Mutating a minibinder against a nuclear transport factor 2 family protein

The starting design is a helical minibinder of 64 residues that rests its third and fourth helices against the target, a nuclear transport factor 2 family protein from Sphingobacteriales. All structures here are generated by a model, and the effects on binding are predicted from them, not measured.

Target sequence: MKINNLIIITMAAALSACIKTDNRGAANTAAAKSMFEAFNRHDWKAMANHYADTASFLDPSFGPQYVKKTRAETAEKYTAMQQMFADIKDDIDAIHASGDVVVVEFTSSGTPQGGQKWHLPICSVLTFNKDGKIIKDATYYDNE

Starting design: MTKIEKITEMAKEELNEDFLKEFFKAKKKIKDPLKLAIFLLKLGDKAGLPPMRTMVKAMRILFN

The predicted pose of the binder on its target:
């Protein structure tokens, strides 16, 4: 009786440790999905809050190098983008997680005022810190 | 250079003479760089400019 209870407790502790180890990728994936949901609601404050206070960005719209941007600057960018494309939307096509990195493949779309709707395949590589905030966002697309 | 000046140089590089006249007419009234860039993108679409390249060029001016 006592030996069986000790064995059960030991096995439960081992399973809890394995579950905790696996949860970072799942938690980071859920955070990435929640950020895209906020993006698609055009809730730019909620979207930007998925980043750390300052994060590093690689994006053709900033140029060829990493730049540091605050949450406020990130929200301001997408507020401006909504004025360019009132229907701006990012549809996830695939999402992959490994450790503190999430790779999101998505199709961005928007309609310029008086123009034709565009569709743009994008790949973003998101690096998360231990608090589940994005500290690095590398975004790649064809801008020709 | 200011953002307005950079947007104006982009318009001179990208638009033909007819669309450039429209741009300068609007520039007299549009003082906000974002609104002027939106107007330039609208003209660029009418002029048949590549939409992604044109958008990225304007965004580099606005956000750097």
């Amino acid at each position: 009786m006592k030996i069986n209870n000790l064995i059960i407790i030991t096995m439960a502790a081992a399973l809890s440790a394995c579950i905790k180890t696996d949860n970072r990728g799942a938690a980071n994936t859920a955070a990435a999905k929640s950020m895209f949901e906020a993006f698609n609601r055009h809730d730019w404050k909620a979207m930007a809050n998925h980043y750390a206070d300052t994060a590093s960005f690689l994006d053709p719209s900033f140029g060829p190098q990493y730049v540091k941007k605050t949450r406020a600057e990130t929200a301001e960018k997408y507020t401006a983008m909504q004025q360019m494309f009132a229907d701006i939307k990012d549809d996830i096509d695939a999402i992959h997680a490994s450790g503190d990195v999430v790779v999101v493949e998505f199709t961005s779309s928007g309609t310029p005022q008086g123009g034709q709707k565009w569709h743009l395949p994008i790949c973003s590589v998101l690096t998360f810190n231990k608090d589940g905030k994005i500290i690095k966002d590398a975004t790649y697309y064809d801008n020709e | 250079m200011t953002k307005i000046e950079k947007i104006t140089e982009m318009a001179k590089e990208e638009l033909n003479e007819d669309f450039l006249k429209e741009f300068f007419k609007a520039k007299k009234k549009i003082k906000d760089p974002l609104k002027l860039a939106i107007f330039l993108l609208k003209l660029g679409d009418k002029a048949g400019l590549p939409p992604m390249r044109t958008m990225v060029k304007a965004m580099r001016i606005l956000f750097n």

Helix 4 supplies most of the interface. At its beginning, binder M52 lies against target W118, L120 and N143. In the middle, binder M55, V56 and M59 cover a largely nonpolar surface that includes target P60, M81, M84, F85 and Y141. Toward the end of the chain, binder R60, F63 and N64 form hydrogen bonds with the target. From helix 3, binder L34 and I38 lean on the target helix bearing A80, Q83 and M84. Each mutant is compared with the parent, meaning the best design so far.

Binder L34, in helix 3, rests against target A80 and Q83. What does L34F do? It is expected to hurt, and the mutant cannot be placed reliably on the target. Both side chains are hydrophobic, but a broad, rigid ring may fit less easily than leucine where the two helices meet.

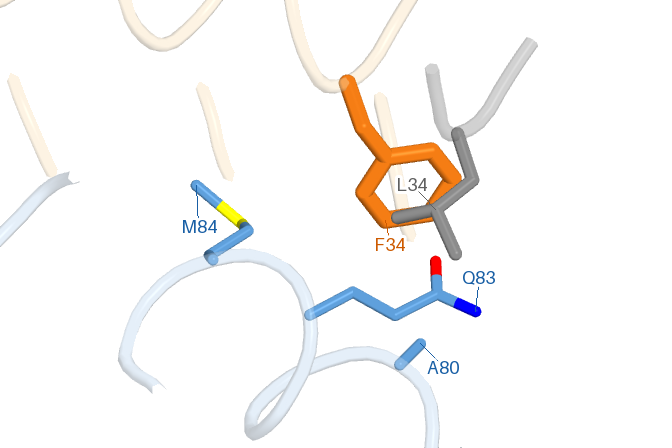
L34F is shown near target A80, Q83 and M84, with the old side chain gray, the new one orange and target residues blue. The close-ups each come from a single predicted structure, whose polar contacts are dashed; some don't hold up in repeat predictions, and the text doesn't count them.

One turn along, binder I38 contacts target Q83 and M84. How does I38L fare? This mutation is predicted to be very harmful, and no dependable binding arrangement emerges. Leucine has the same atoms as isoleucine but branches farther from the backbone, which suggests that this site is sensitive to shape as well as hydrophobicity.

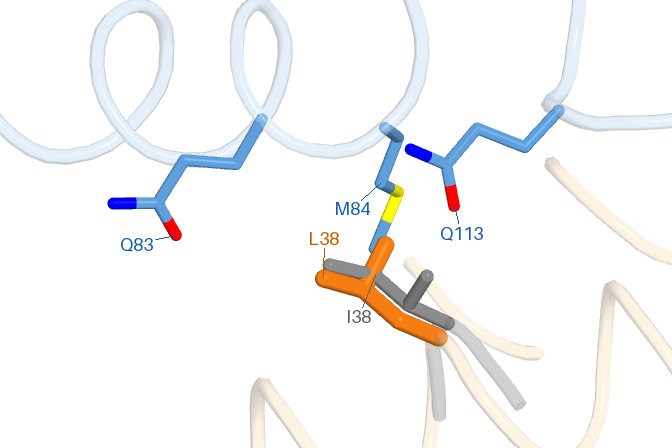
I38L is shown with target Q83, M84 and Q113.

Binder R60, in helix 4, hydrogen bonds to the backbone of target P60, shares a backbone hydrogen bond with target S61, and lies against S61 and G63. What follows from R60M? It is expected to hurt badly, leaving the binder's placement uncertain. Methionine keeps a long side chain but lacks arginine's hydrogen bond donors, so losing the bond to target P60 is a likely cause.

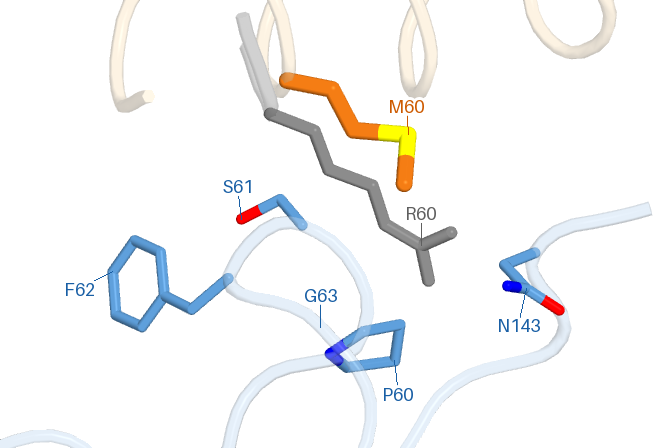
R60M appears beside target P60, S61, F62, G63 and N143.

What if I38W puts tryptophan where the binder's isoleucine meets target Q83 and M84? The change is predicted to be harmful. There is no trustworthy complex from which to read new contacts, but the large indole may be a poor match for a surface that accommodates compact isoleucine.

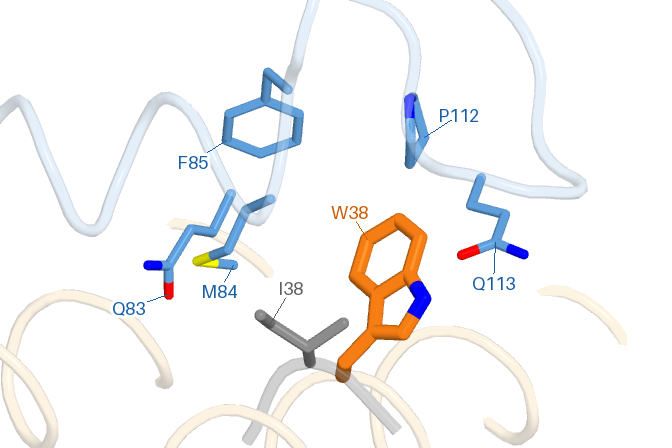
I38W is drawn with target Q83, M84, F85, P112 and Q113.

I38V shortens the same binder side chain facing target Q83 and M84. What is the effect? Valine is expected to hurt, and the model finds no convincing fit. It keeps isoleucine's branch next to the backbone but has one carbon fewer, so reach probably matters along with branching.

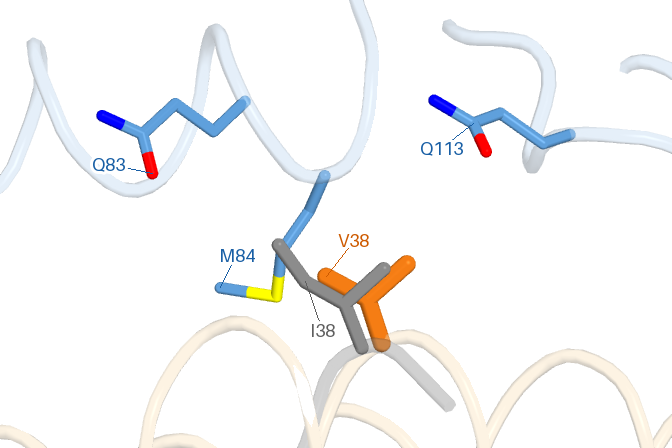
I38V is seen alongside target Q83, M84 and Q113.

Binder L62, near the end of helix 4, only grazes target M84. How does L62W compare with the parent? It is predicted to be strongly harmful, with no well-defined position on the target. So slight an original contact hardly explains this, although tryptophan might crowd the nearby interface or disturb the binder's own packing.

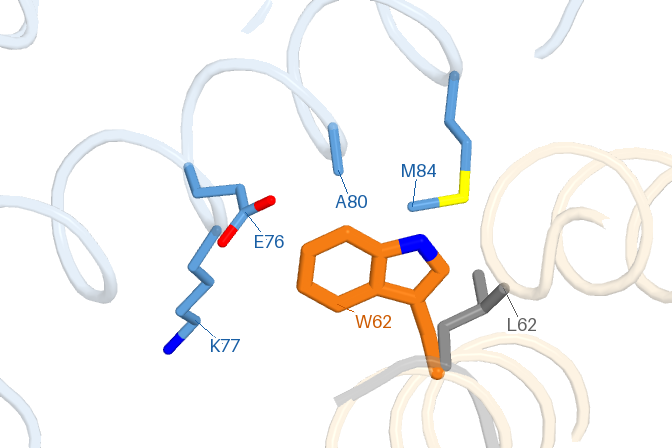
L62W is shown with target E76, K77, A80 and M84.

Binder M52 sits against W118 and L120 on a target strand, and against target N143. What happens with M52S? Serine is expected to hurt a great deal, and the mutant's binding mode is unresolved. A short polar side chain presumably cannot cover the tryptophan and leucine surface that methionine reaches.

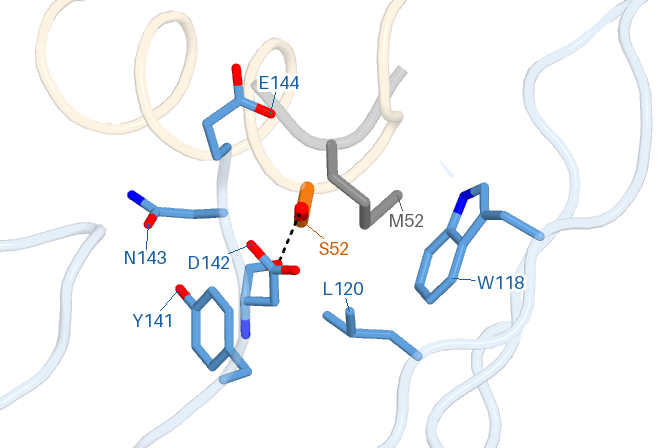
M52S appears with target W118, L120 and Y141 through E144.

Binder K42, in helix 3, makes only glancing contact with target Q113. What does K42R change? The swap is predicted to be harmful and yields no reliable complex. Since both residues are positively charged, arginine's larger charged tip may be responsible, but the contacts offer no clear explanation.

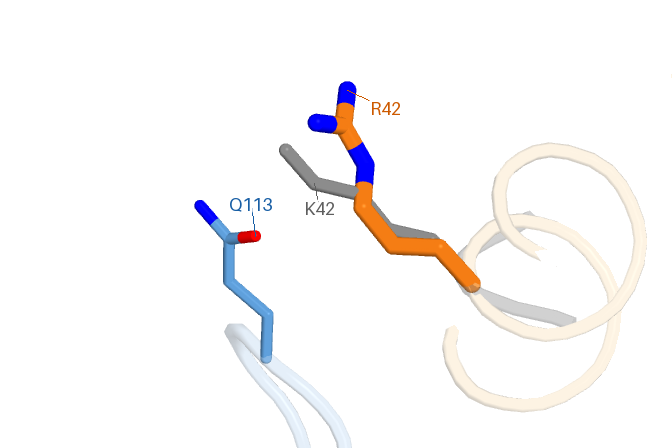
K42R is drawn next to target Q113.

What happens when L62V places a smaller residue at the binder position that brushes target M84? This is expected to hurt severely, and the model cannot settle where the binder sits. Valine fills less space than leucine and is less favorable in helices. With tryptophan also faring poorly, leucine's particular size and shape may support this end of helix 4.

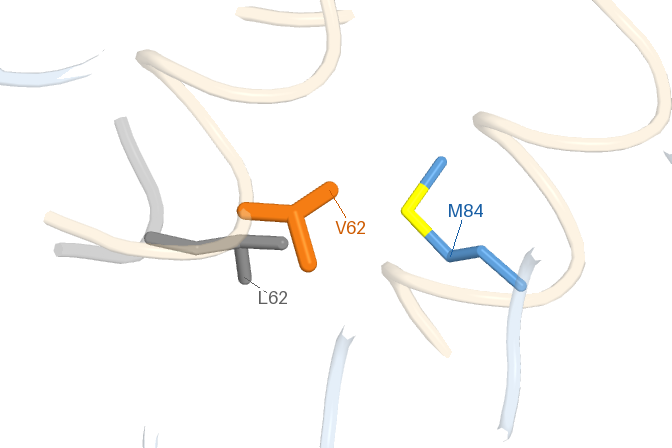
L62V is shown beside target M84.

Binder R53 lies against target E144, and its backbone hydrogen bonds to that of target N143. How does R53N fare? It is predicted to be harmful, and its contacts cannot be assigned with confidence. Asparagine could still make a backbone bond, so the likelier loss is arginine's long, positive side chain beside the negative glutamate.

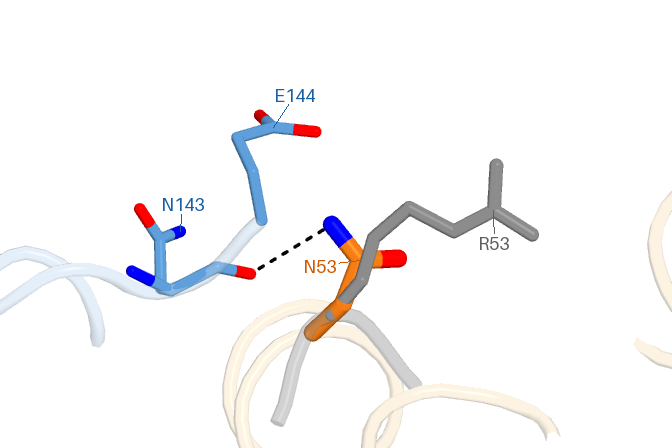
R53N appears with target N143 and E144.

Binder F24, in helix 2, has no consistent contact with the target. What comes of F24L? It is predicted to be harmless, but brings no clear gain and is not kept. Leucine also stays out of the interface, while binder F63 picks up a contact with target E76. The position's distance from the target probably accounts for the tolerance.

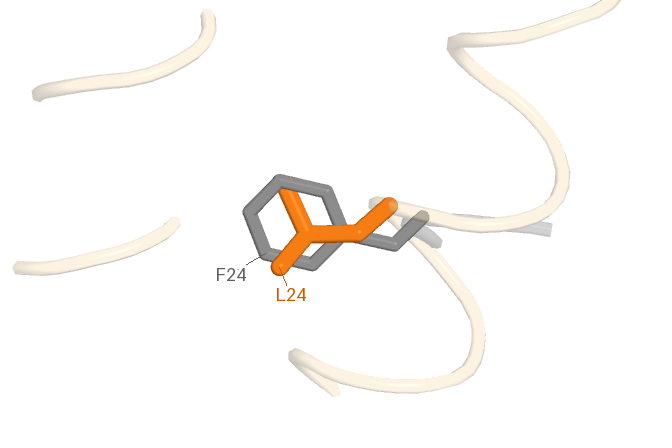
F24L is shown with no target residue close enough to draw.

I38H replaces the binder's isoleucine against target Q83 and M84 with a polar ring. What is the result? Histidine is expected to hurt, and no secure placement is found. Its flat, polar side chain may pair poorly with target M84. Taken with leucine, tryptophan and valine, it points to a preference for isoleucine's specific nonpolar shape.

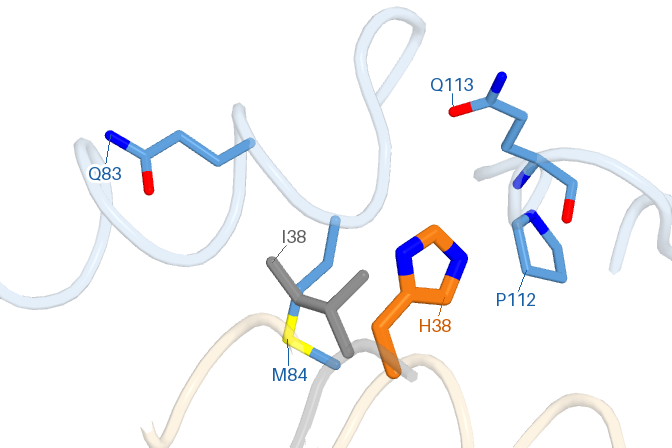
I38H is drawn with target Q83, M84, P112 and Q113.

Binder D45, in helix 3, skims the target loop at G114, G115 and Q116. What does reversing its charge with D45R do? It is expected neither to help nor to hurt, so the parent stays. The binder adopts a different pose, with R45 against target L58 and Y140. Because the whole arrangement shifts, the result says little about which charge the original loop prefers.

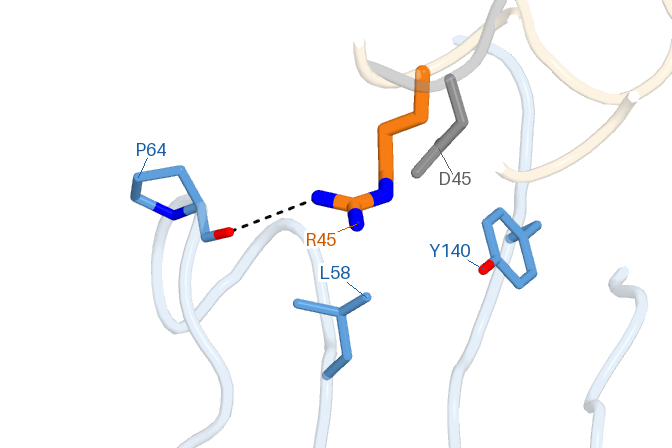
D45R is shown near target L58, P64 and Y140, with the old binder laid onto the new pose.

How about D45Y, which puts an aromatic residue in place of the binder aspartate near target G114, G115 and Q116? It is predicted to be harmless, without an advantage that would carry it forward. The binder again sits differently, now with Y45 against target Y140. These two mutants suggest that replacing the aspartate can redirect the binder without improving its predicted binding.

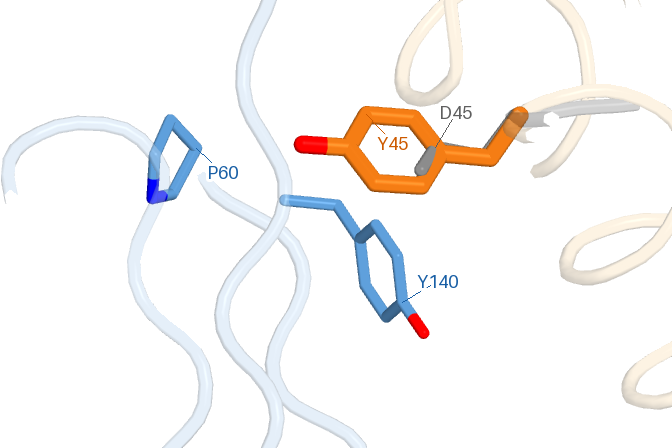
D45Y is shown near target P60 and Y140, with the old binder superimposed on the new pose.

K42Y exchanges the binder lysine that just reaches target Q113 for tyrosine. How does it compare? The mutation is expected to help, and this mutant becomes the parent. Y42 still touches target Q113 only lightly, while binder F63 gains a contact with target E76. That contact also appears with F24L, to no benefit, so it is a weak explanation. A neutral ring may simply suit this edge of the interface better than charged lysine or arginine.

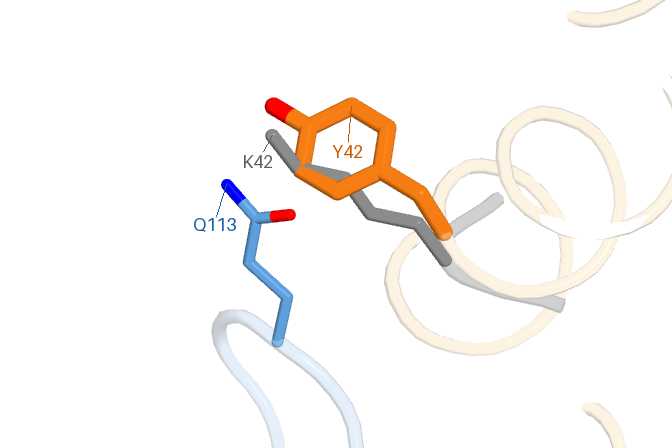
K42Y appears next to target Q113.

In the parent carrying Y42, binder K46 lightly touches target G114. What does K46S do? It is predicted to be harmful, so lysine is retained. Serine makes no lasting target contact, and although binder Y42 now rests on target G114, the backbone hydrogen bond between binder R60 and target S61 is lost. Serine's weaker preference for helices may alter helix 3 enough to shift how the binder sits.

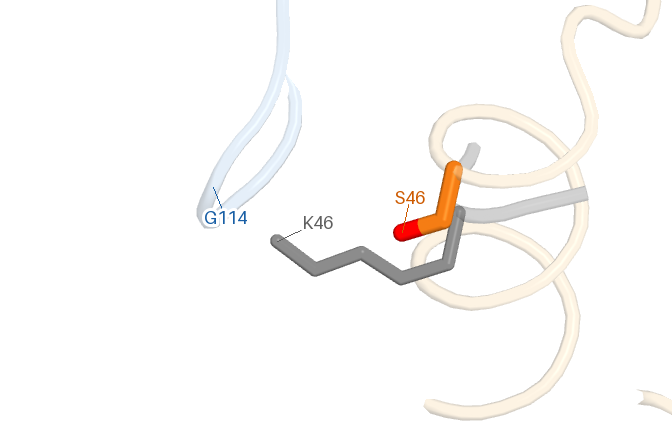
K46S is drawn beside target G114.

Binder P50, in the loop leading into helix 4, has a marginal contact with target E144. What is the effect of P50L? It is expected to hurt greatly, and the mutant has no dependable position on the target. Proline restricts the backbone, so it may hold the turn that aims helix 4 at the target, a job that leucine would do poorly.

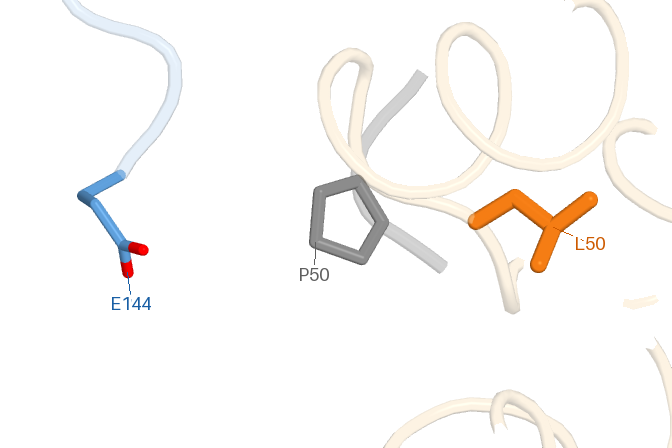
P50L is shown with target E144.

In the current parent, binder M52 contacts target W118 and L120. What happens with M52I? Isoleucine is predicted to be helpful and joins Y42 in the parent. It keeps both contacts and adds target Y141 and N143, though binder M59 loses touch with target M81. A branched hydrophobic side chain probably fills this site more snugly than flexible methionine, a reading that also fits the poor result with small, polar serine.

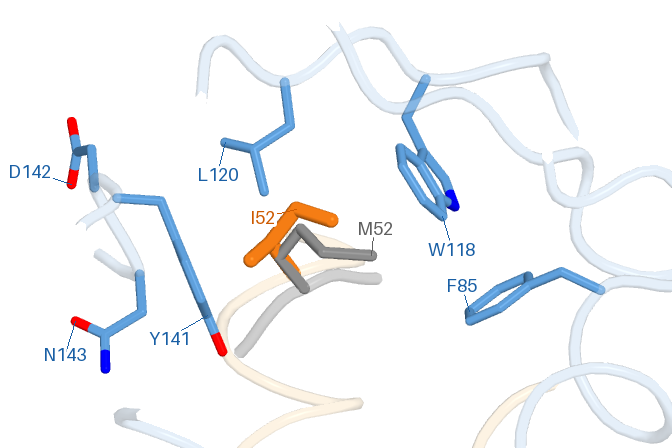
M52I appears among target F85, W118, L120, Y141, D142 and N143.

Binder T54 lies in helix 4 but makes no regular contact with the target. How does T54I fare? It is expected to help, and it is kept. I54 does not engage the target either, but contacts appear along helix 3: binder I38 with target M84, binder L41 with target F85, and binder D45 with target G115. The benefit is probably indirect, with isoleucine perhaps improving the binder's internal packing and thereby the placement of helix 3.

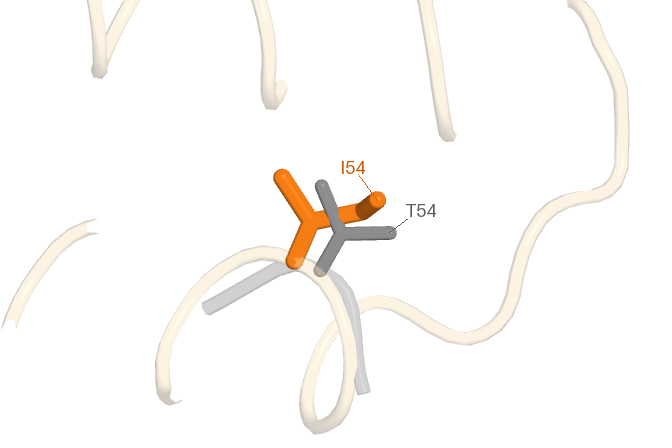
T54I is shown with no target residue near enough to include.

The best design overall carries K42Y, M52I and T54I. It is predicted to bind far better than the starting design, and its interface is modelled with confidence.

Final design: MTKIEKITEMAKEELNEDFLKEFFKAKKKIKDPLKLAIFLLYLGDKAGLPPIRIMVKAMRILFN

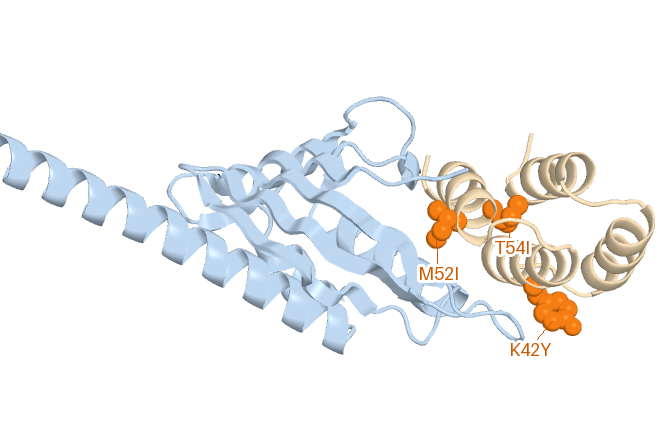
The whole final complex is shown with the target pale blue, the binder pale orange and the side chains that differ from the start as orange spheres.

For this target, the predictions favor a hydrophobic face on binder helix 4. Position 52 does best with isoleucine against target W118, L120, Y141 and N143. Binder M55 and M59 cover the patch around target M81 and M84, binder V56 meets target P60, S61 and Y141, and binder F63 meets target E76 and A80, although alternatives at these four positions are untested. Arginine is favored on either side of the central patch, at binder position 53 beside target E144 and at position 60 for its hydrogen bond to the backbone of target P60.

On helix 3, the predictions favor binder L34 against target A80 and binder I38 against target Q83 and M84, with tyrosine at position 42 and lysine at 46. They also favor binder P50, I54 and L62, which may act mainly by shaping the binder. The changes to avoid are a bulky ring at 34, a different size or shape at 38 or 62, arginine at 42, serine at 46 or 52, and loss of the proline at 50 or the arginines at 53 and 60.